# Minibinder substitutions against the bacterial transcriptional activator and DNA repair enzyme AdaA

Target sequence: MNSIQRDFYQQLGQVQRFQELFEHLPGIYFFVKDAESRMMGASPGILARFGLSHEDDIIGTSDYDYFPQHIAAKFVEDDQQVMQTGTALIGRVEIWYTEQRLLDWFITNKHPIRDEQQRIVGVMGTVRSYEGSRRSFQTYTQIDKVVEHIRERHASRLTVTDLARIADLSPRQLHRKFLEFFGMNVQEFLSRTRIQAASDALLKTDAPIADIALRYGFCDQSAFTQQFKKHAGITPHKFRKINAQQPKPVP

Starting binder sequence: MIEEIRELLEKYPGTEVFSLIEPQAEQLFSKNPTEEKIEAMKKALEYVRPMADDEEKKIVDKMLEILSR

Computed backbone of the complex, before any changes:
């Protein structure tokens, strides 16, 4: 065990026993961070997603080592807010992506980690597929109906007013709830949903990129390419080309 | 802990066994648990065990073993 990791865990008492408990929960990944948001532990599923094979490789690193800067900054900000307030972050929908592809929608929970003197010394997080969580768990807040509507209808024209009506909220309340739960506004959420679906089509079909753009709700190929590059870090053409030789199973 | 599980089942009768347990396990981990909290988790696992299929029961039994060390 890494000496930094060992020192961190020794202050936590029975944490290792309960870490083992999470290893048996199906469909869940976990991570542990110290007060500076440095990784102190991660389940094998997280290691694999970062291209790591051994937990020692992730110890002491941060989200900035694995995610685009603006995404990592948001994740670290969430960590620090949980630790500063002592209030858990529950049900945060996150979109994970790399330069090569959009990975999936995840539900992330974050809890402060307290030592035996009840001082906050870190944060623990759990990550699971959004789709799996929705099928096997409670209806989320009023925004759950909006999220499902977007997932079903992202290719059509959707207005904030219509989405707010679905949730029985004002447009302002919908905006606030999306920022609270997802860290983004509704329009950004819709764009990311469209990009995820388009990514699947780029990998699974030979359809022209222009046709995919129109199918997934973009007004033209130029708009699609701009948004795809914003979210995936590369153009749709390059994304398809890089992945054409490497069909990878989704975990 | 069992009362929260009962409330979830009343609202969402098809909820999977481990979805009922996961929030409780997260709270237990985050609070550096006492023996009283460990026993409450064991009782919650025993409460949901009859709802589990044969494969899920094996996982529940493994979790009970871990908590009993």

All structures and binding effects described here were computed, and none was measured.

## Phe29Leu, Met41Phe and Ile66Val

Together, Phe29Leu, Met41Phe and Ile66Val gave a predicted gain over the starting design and became the baseline. In binder helix 2, Leu29 kept the target's Phe18, Phe22 and Met124, gave up Val15, Gln19 and Val32, and reached His111. In helix 3, Phe41 rested against target Leu21, which methionine had only grazed, while Val66 in helix 4 lost target His24. Better hydrophobic fit may explain the gain, though no substitution was isolated.

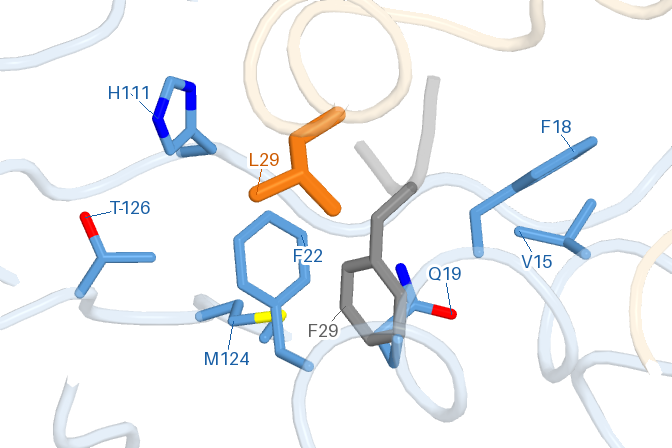
Phe29Leu near target Phe18, Phe22, His111 and Met124, with the old side chain gray, the new one orange and target residues blue. These views use one predicted model apiece and draw its polar contacts as dashes; the text follows the consensus of the predictions, so the two can differ.

## Phe18Leu, Leu28Ser and Leu67Arg

The mutant carrying Phe18Leu, Leu28Ser and Leu67Arg was predicted to bind far more weakly and could not be placed reliably. Binder Phe18 had covered target Leu25 and Pro26, Leu28 had met target Phe18, and Leu67 had met target Phe18 and Leu21. Smaller, polar or charged replacements probably suited these greasy surfaces poorly.

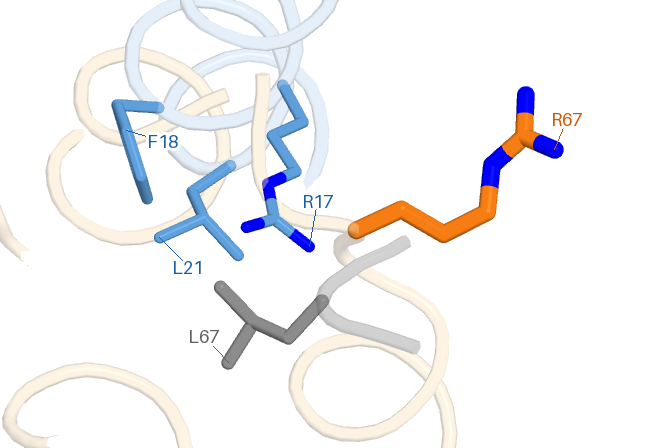
Leu67Arg, laid onto the earlier pose, near target Arg17, Phe18 and Leu21.

## Asn32Glu

Asn32Glu brought a predicted gain and joined the baseline. The loop asparagine had hydrogen-bonded to the target's Asp115 backbone and leaned on Gln118, whereas glutamate only brushed Gln118. Binder Leu29, however, gained target Phe30 and a backbone hydrogen bond to His111, while a few contacts with target Arg17 and Phe18 disappeared. The benefit may have come indirectly, through better seating of helix 2.

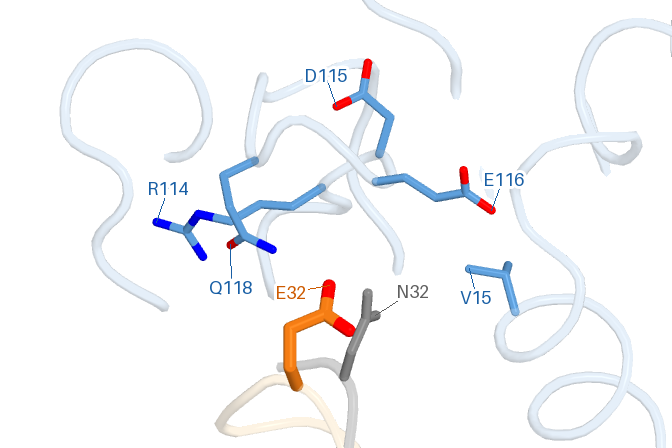
Asn32Glu near target Arg114, Asp115 and Gln118.

## Pro33Gly

Pro33Gly left predicted binding essentially unchanged and was not kept. Glycine lost the loop proline's contact with target Phe18. Binder Glu35 gained a hydrogen bond to target Gln14, while binder Lys31 approached the like-charged target Arg114, so the effects may have cancelled.

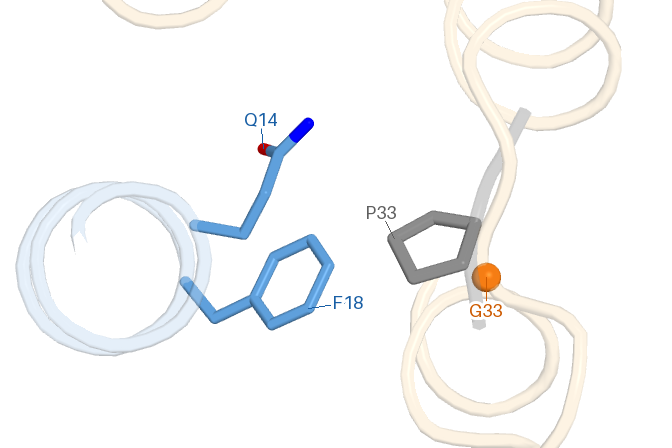
Pro33Gly near target Gln14 and Phe18.

## Glu22Asp

Glu22Asp caused a large predicted loss, leaving no dependable pose. From helix 2, glutamate had touched target Ile28 and formed a salt bridge with Arg128. Aspartate has the same charge but is one carbon shorter, so reach was the likely problem.

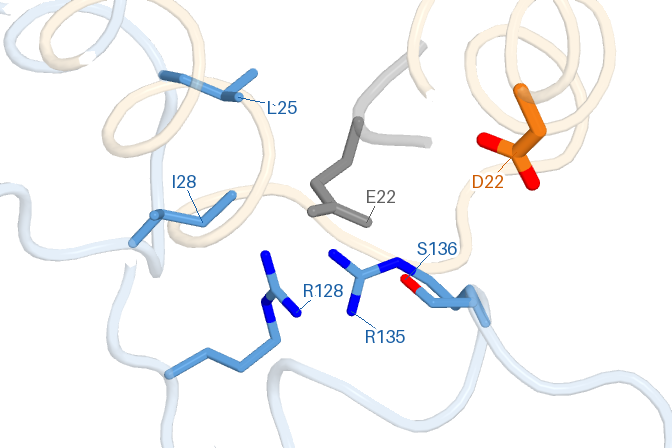
Glu22Asp, laid onto the earlier pose, near target Ile28 and Arg128.

## Glu22Arg and Lys31Glu

With Glu22Arg and Lys31Glu, the binder was predicted to bind more tightly, and both entered the baseline. Arg22 gave up the salt bridge to target Arg128, lay along target Leu25, Gly27 and Ile28, and hydrogen-bonded to the Pro26 backbone. Its long chain and donor tip appeared well suited to this loop. Binder Glu26 gained target Ile28 but lost its His111 hydrogen bond. Loop position 31 made no lasting contact as either residue, although its charge reversal may have contributed.

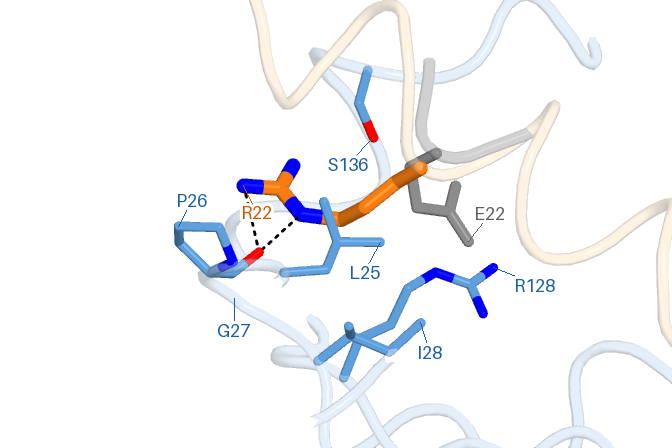
Glu22Arg near target Leu25, Pro26, Gly27, Ile28 and Arg128.

## Tyr12Phe

A large predicted loss followed Tyr12Phe, and the mutant's position on the target became uncertain. Only a hydroxyl was removed, from a loop residue with no stable target contact in the baseline. The contacts did not explain this result.

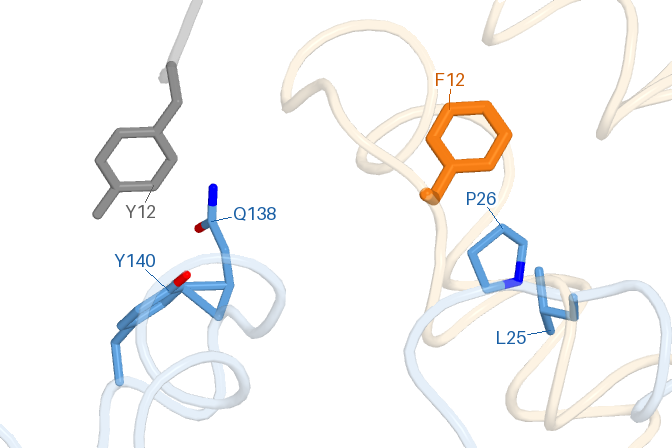
Tyr12Phe, laid onto the earlier pose, near target Leu25, Pro26, Gln138 and Tyr140.

## Leu28Phe

The Leu28Phe mutant was predicted to bind much more weakly. Its ring, on helix 2, retained leucine's contact with target Phe18 and added Leu21. The extra contact did not account for the loss, though the bulkier side chain may have crowded the interface.

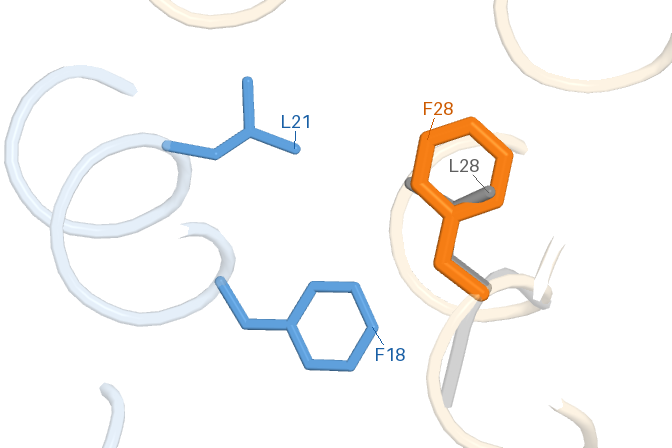
Leu28Phe near target Phe18 and Leu21.

## Lys62Tyr

Lys62Tyr produced a large predicted loss and no trustworthy pose. Lysine in helix 4 had lain against target His24. A rigid ring may have fitted there less well than a flexible chain, and the positive charge may have complemented the target's Glu20 and Glu23.

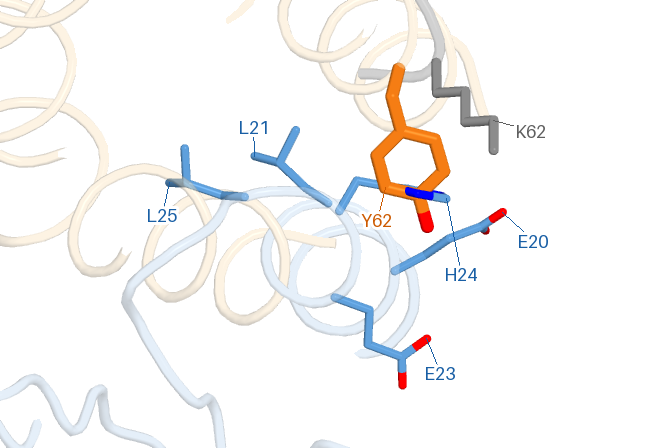
Lys62Tyr, laid onto the earlier pose, near target Glu20, Glu23 and His24.

## Ile38Leu, Ile59Leu and Leu67Ser

Combining Ile38Leu, Ile59Leu and Leu67Ser led to a large predicted loss, with no reliable placement. Ile38 in helix 3 had only skimmed target Gln14 and Arg17. In helix 4, Ile59 had met target His24 and Pro26, and Leu67 had met Leu21. Serine offers little nonpolar surface, but either change in branching could also have disturbed the fit.

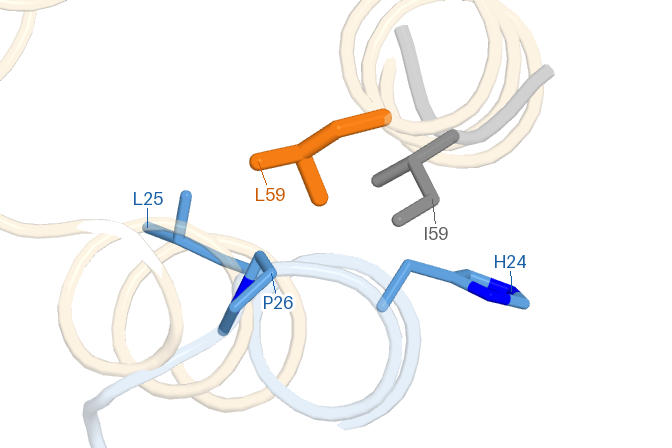
Ile59Leu, laid onto the earlier pose, near target His24, Leu25 and Pro26.

## Tyr12Leu, Leu29Phe and Glu32Asp

The mutant with Tyr12Leu, Leu29Phe and Glu32Asp was predicted to bind far more weakly. Phe29 added target Gly125 and Thr126 but lost the backbone hydrogen bond to His111, perhaps because its ring held the backbone away. The shorter Asp32 lost a hydrogen bond that Glu32 made to target Gln118 in this comparison. Position 12 stayed out of steady contact.

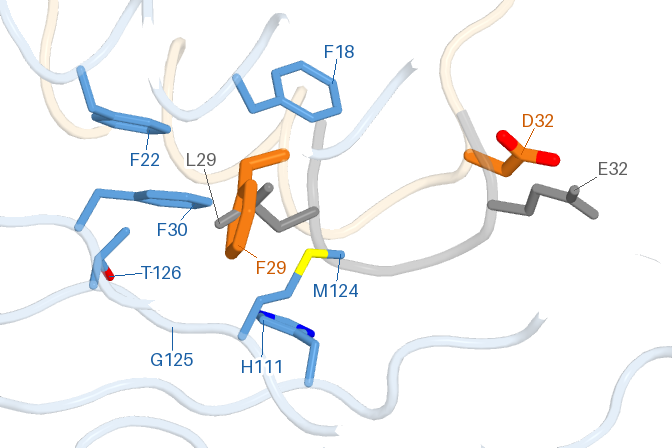
Leu29Phe and Glu32Asp, with target Phe18, Phe22, His111, Met124 and Thr126.

## Tyr12Leu and Leu29Phe

Tyr12Leu and Leu29Phe alone also gave a large predicted loss, so the previous result had not required Asp32. Phe29 again touched more of the target while losing the His111 hydrogen bond. Excess bulk was plausible, but Leu12, despite making no lasting contact, could have shared responsibility.

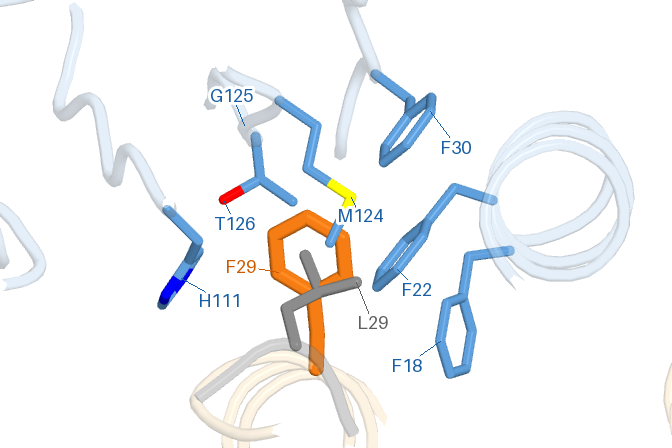
Leu29Phe near target Phe30, His111, Gly125 and Thr126.

## Leu8Asn, Tyr12Leu and Arg22Glu

Leu8Asn, Tyr12Leu and Arg22Glu together gave a predicted loss. Glu22 recovered the salt bridge to target Arg128 but surrendered Leu25, Gly27 and the Pro26 hydrogen bond. Asn8 in helix 1 lost a faint contact with target Ser136, and Leu12 made no steady one. The result fitted a preference for Arg22 without proving it. Because this loss was milder than the other two involving Leu12, it also suggested that Phe29 had contributed to those.

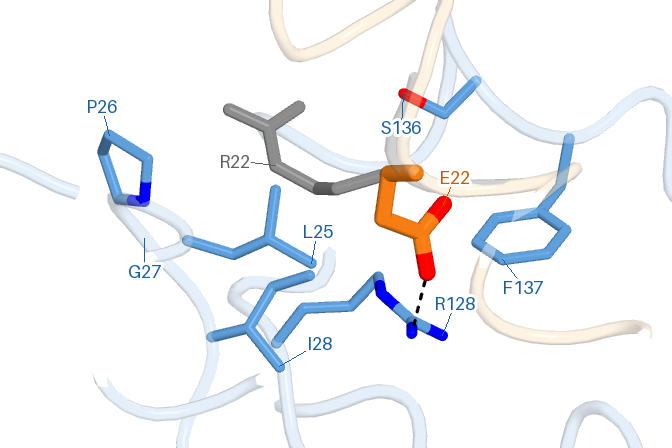
Arg22Glu near target Leu25, Pro26, Ile28 and Arg128.

## Leu67Phe

Predicted binding was about the same with Leu67Phe, and the baseline kept leucine. Phenylalanine preserved the contact with target Leu21 and replaced a backbone hydrogen bond to Arg17 with packing against that residue. This end of helix 4 apparently had room for a larger hydrophobic group.

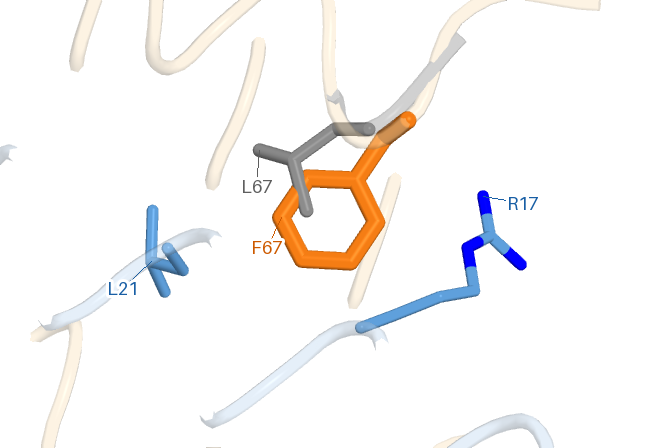
Leu67Phe near target Arg17 and Leu21.

## Phe41Gln and Leu67Ile

Pairing Phe41Gln with Leu67Ile resulted in a large predicted loss and an unresolved pose. Both original side chains had pressed against target Leu21. Polar glutamine may have covered it poorly, and beta-branched isoleucine may have fitted the helix less well. Their effects were not separated.

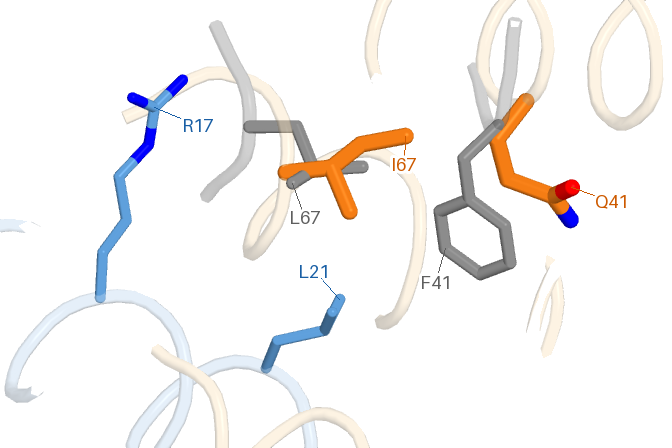
Leu67Ile and Phe41Gln, laid onto the earlier pose, near target Arg17 and Leu21.

## Glu26Asp

The Glu26Asp mutant was predicted to bind much more weakly. From helix 2, glutamate had hydrogen-bonded to target Asn109 and Thr126, formed a salt bridge with Arg128 and touched Ile28. Aspartate held none of these, the binder shifted, and Leu29 lost its hydrogen bond to target His111. The shorter side chain probably could not reach the target's strands.

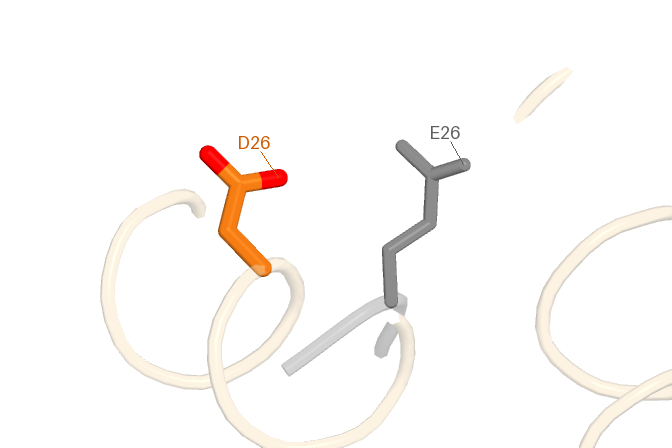
Glu26Asp, with the old binder laid onto the new pose.

## The resulting design

The best design carried Glu22Arg, Phe29Leu, Lys31Glu, Asn32Glu, Met41Phe and Ile66Val. It was predicted to bind far more tightly than the starting design, with a confidently modelled interface.

Final binder sequence: MIEEIRELLEKYPGTEVFSLIRPQAEQLLSEEPTEEKIEAFKKALEYVRPMADDEEKKIVDKMLEVLSR

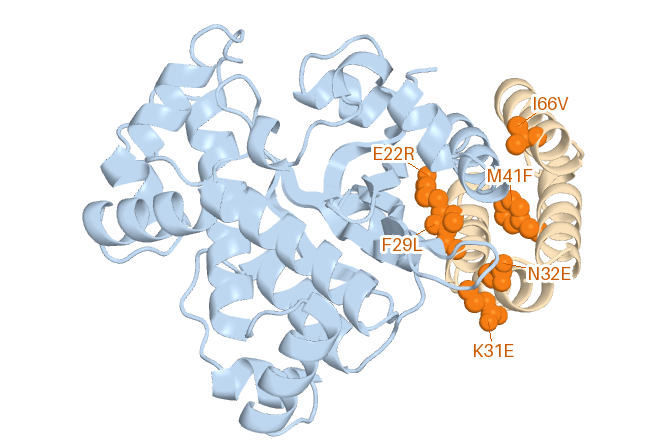
The final complex, with the target pale blue, the binder pale orange and side chains that differ from the start as orange spheres.

## What the predictions favored

Binder helix 2 supplied the main polar anchor, a full-length Glu26 reaching target Asn109, Thr126 and Arg128. The predictions also favored Leu29 among target Phe18, Phe22, Phe30, His111 and Met124, and Arg22 along the target's Leu25–Ile28 loop, although both arrived alongside other substitutions. Leucine was preferred to phenylalanine at binder position 28, and glutamate to asparagine at 32.

Hydrophobic binder residues covered the rest, with Phe18 on target Leu25 and Pro26, Ile59 on His24 and Pro26, and Phe41, Met63, Val66 and Leu67 around Leu21. Position 67 also accepted phenylalanine.

The predictions argued against aspartate at binder positions 22 and 26, tyrosine at 62 and replacing Tyr12. On the weaker evidence of combined substitutions, they also disfavored polar residues at 28, 41 and 67. Additional contacts alone did not ensure a predicted gain.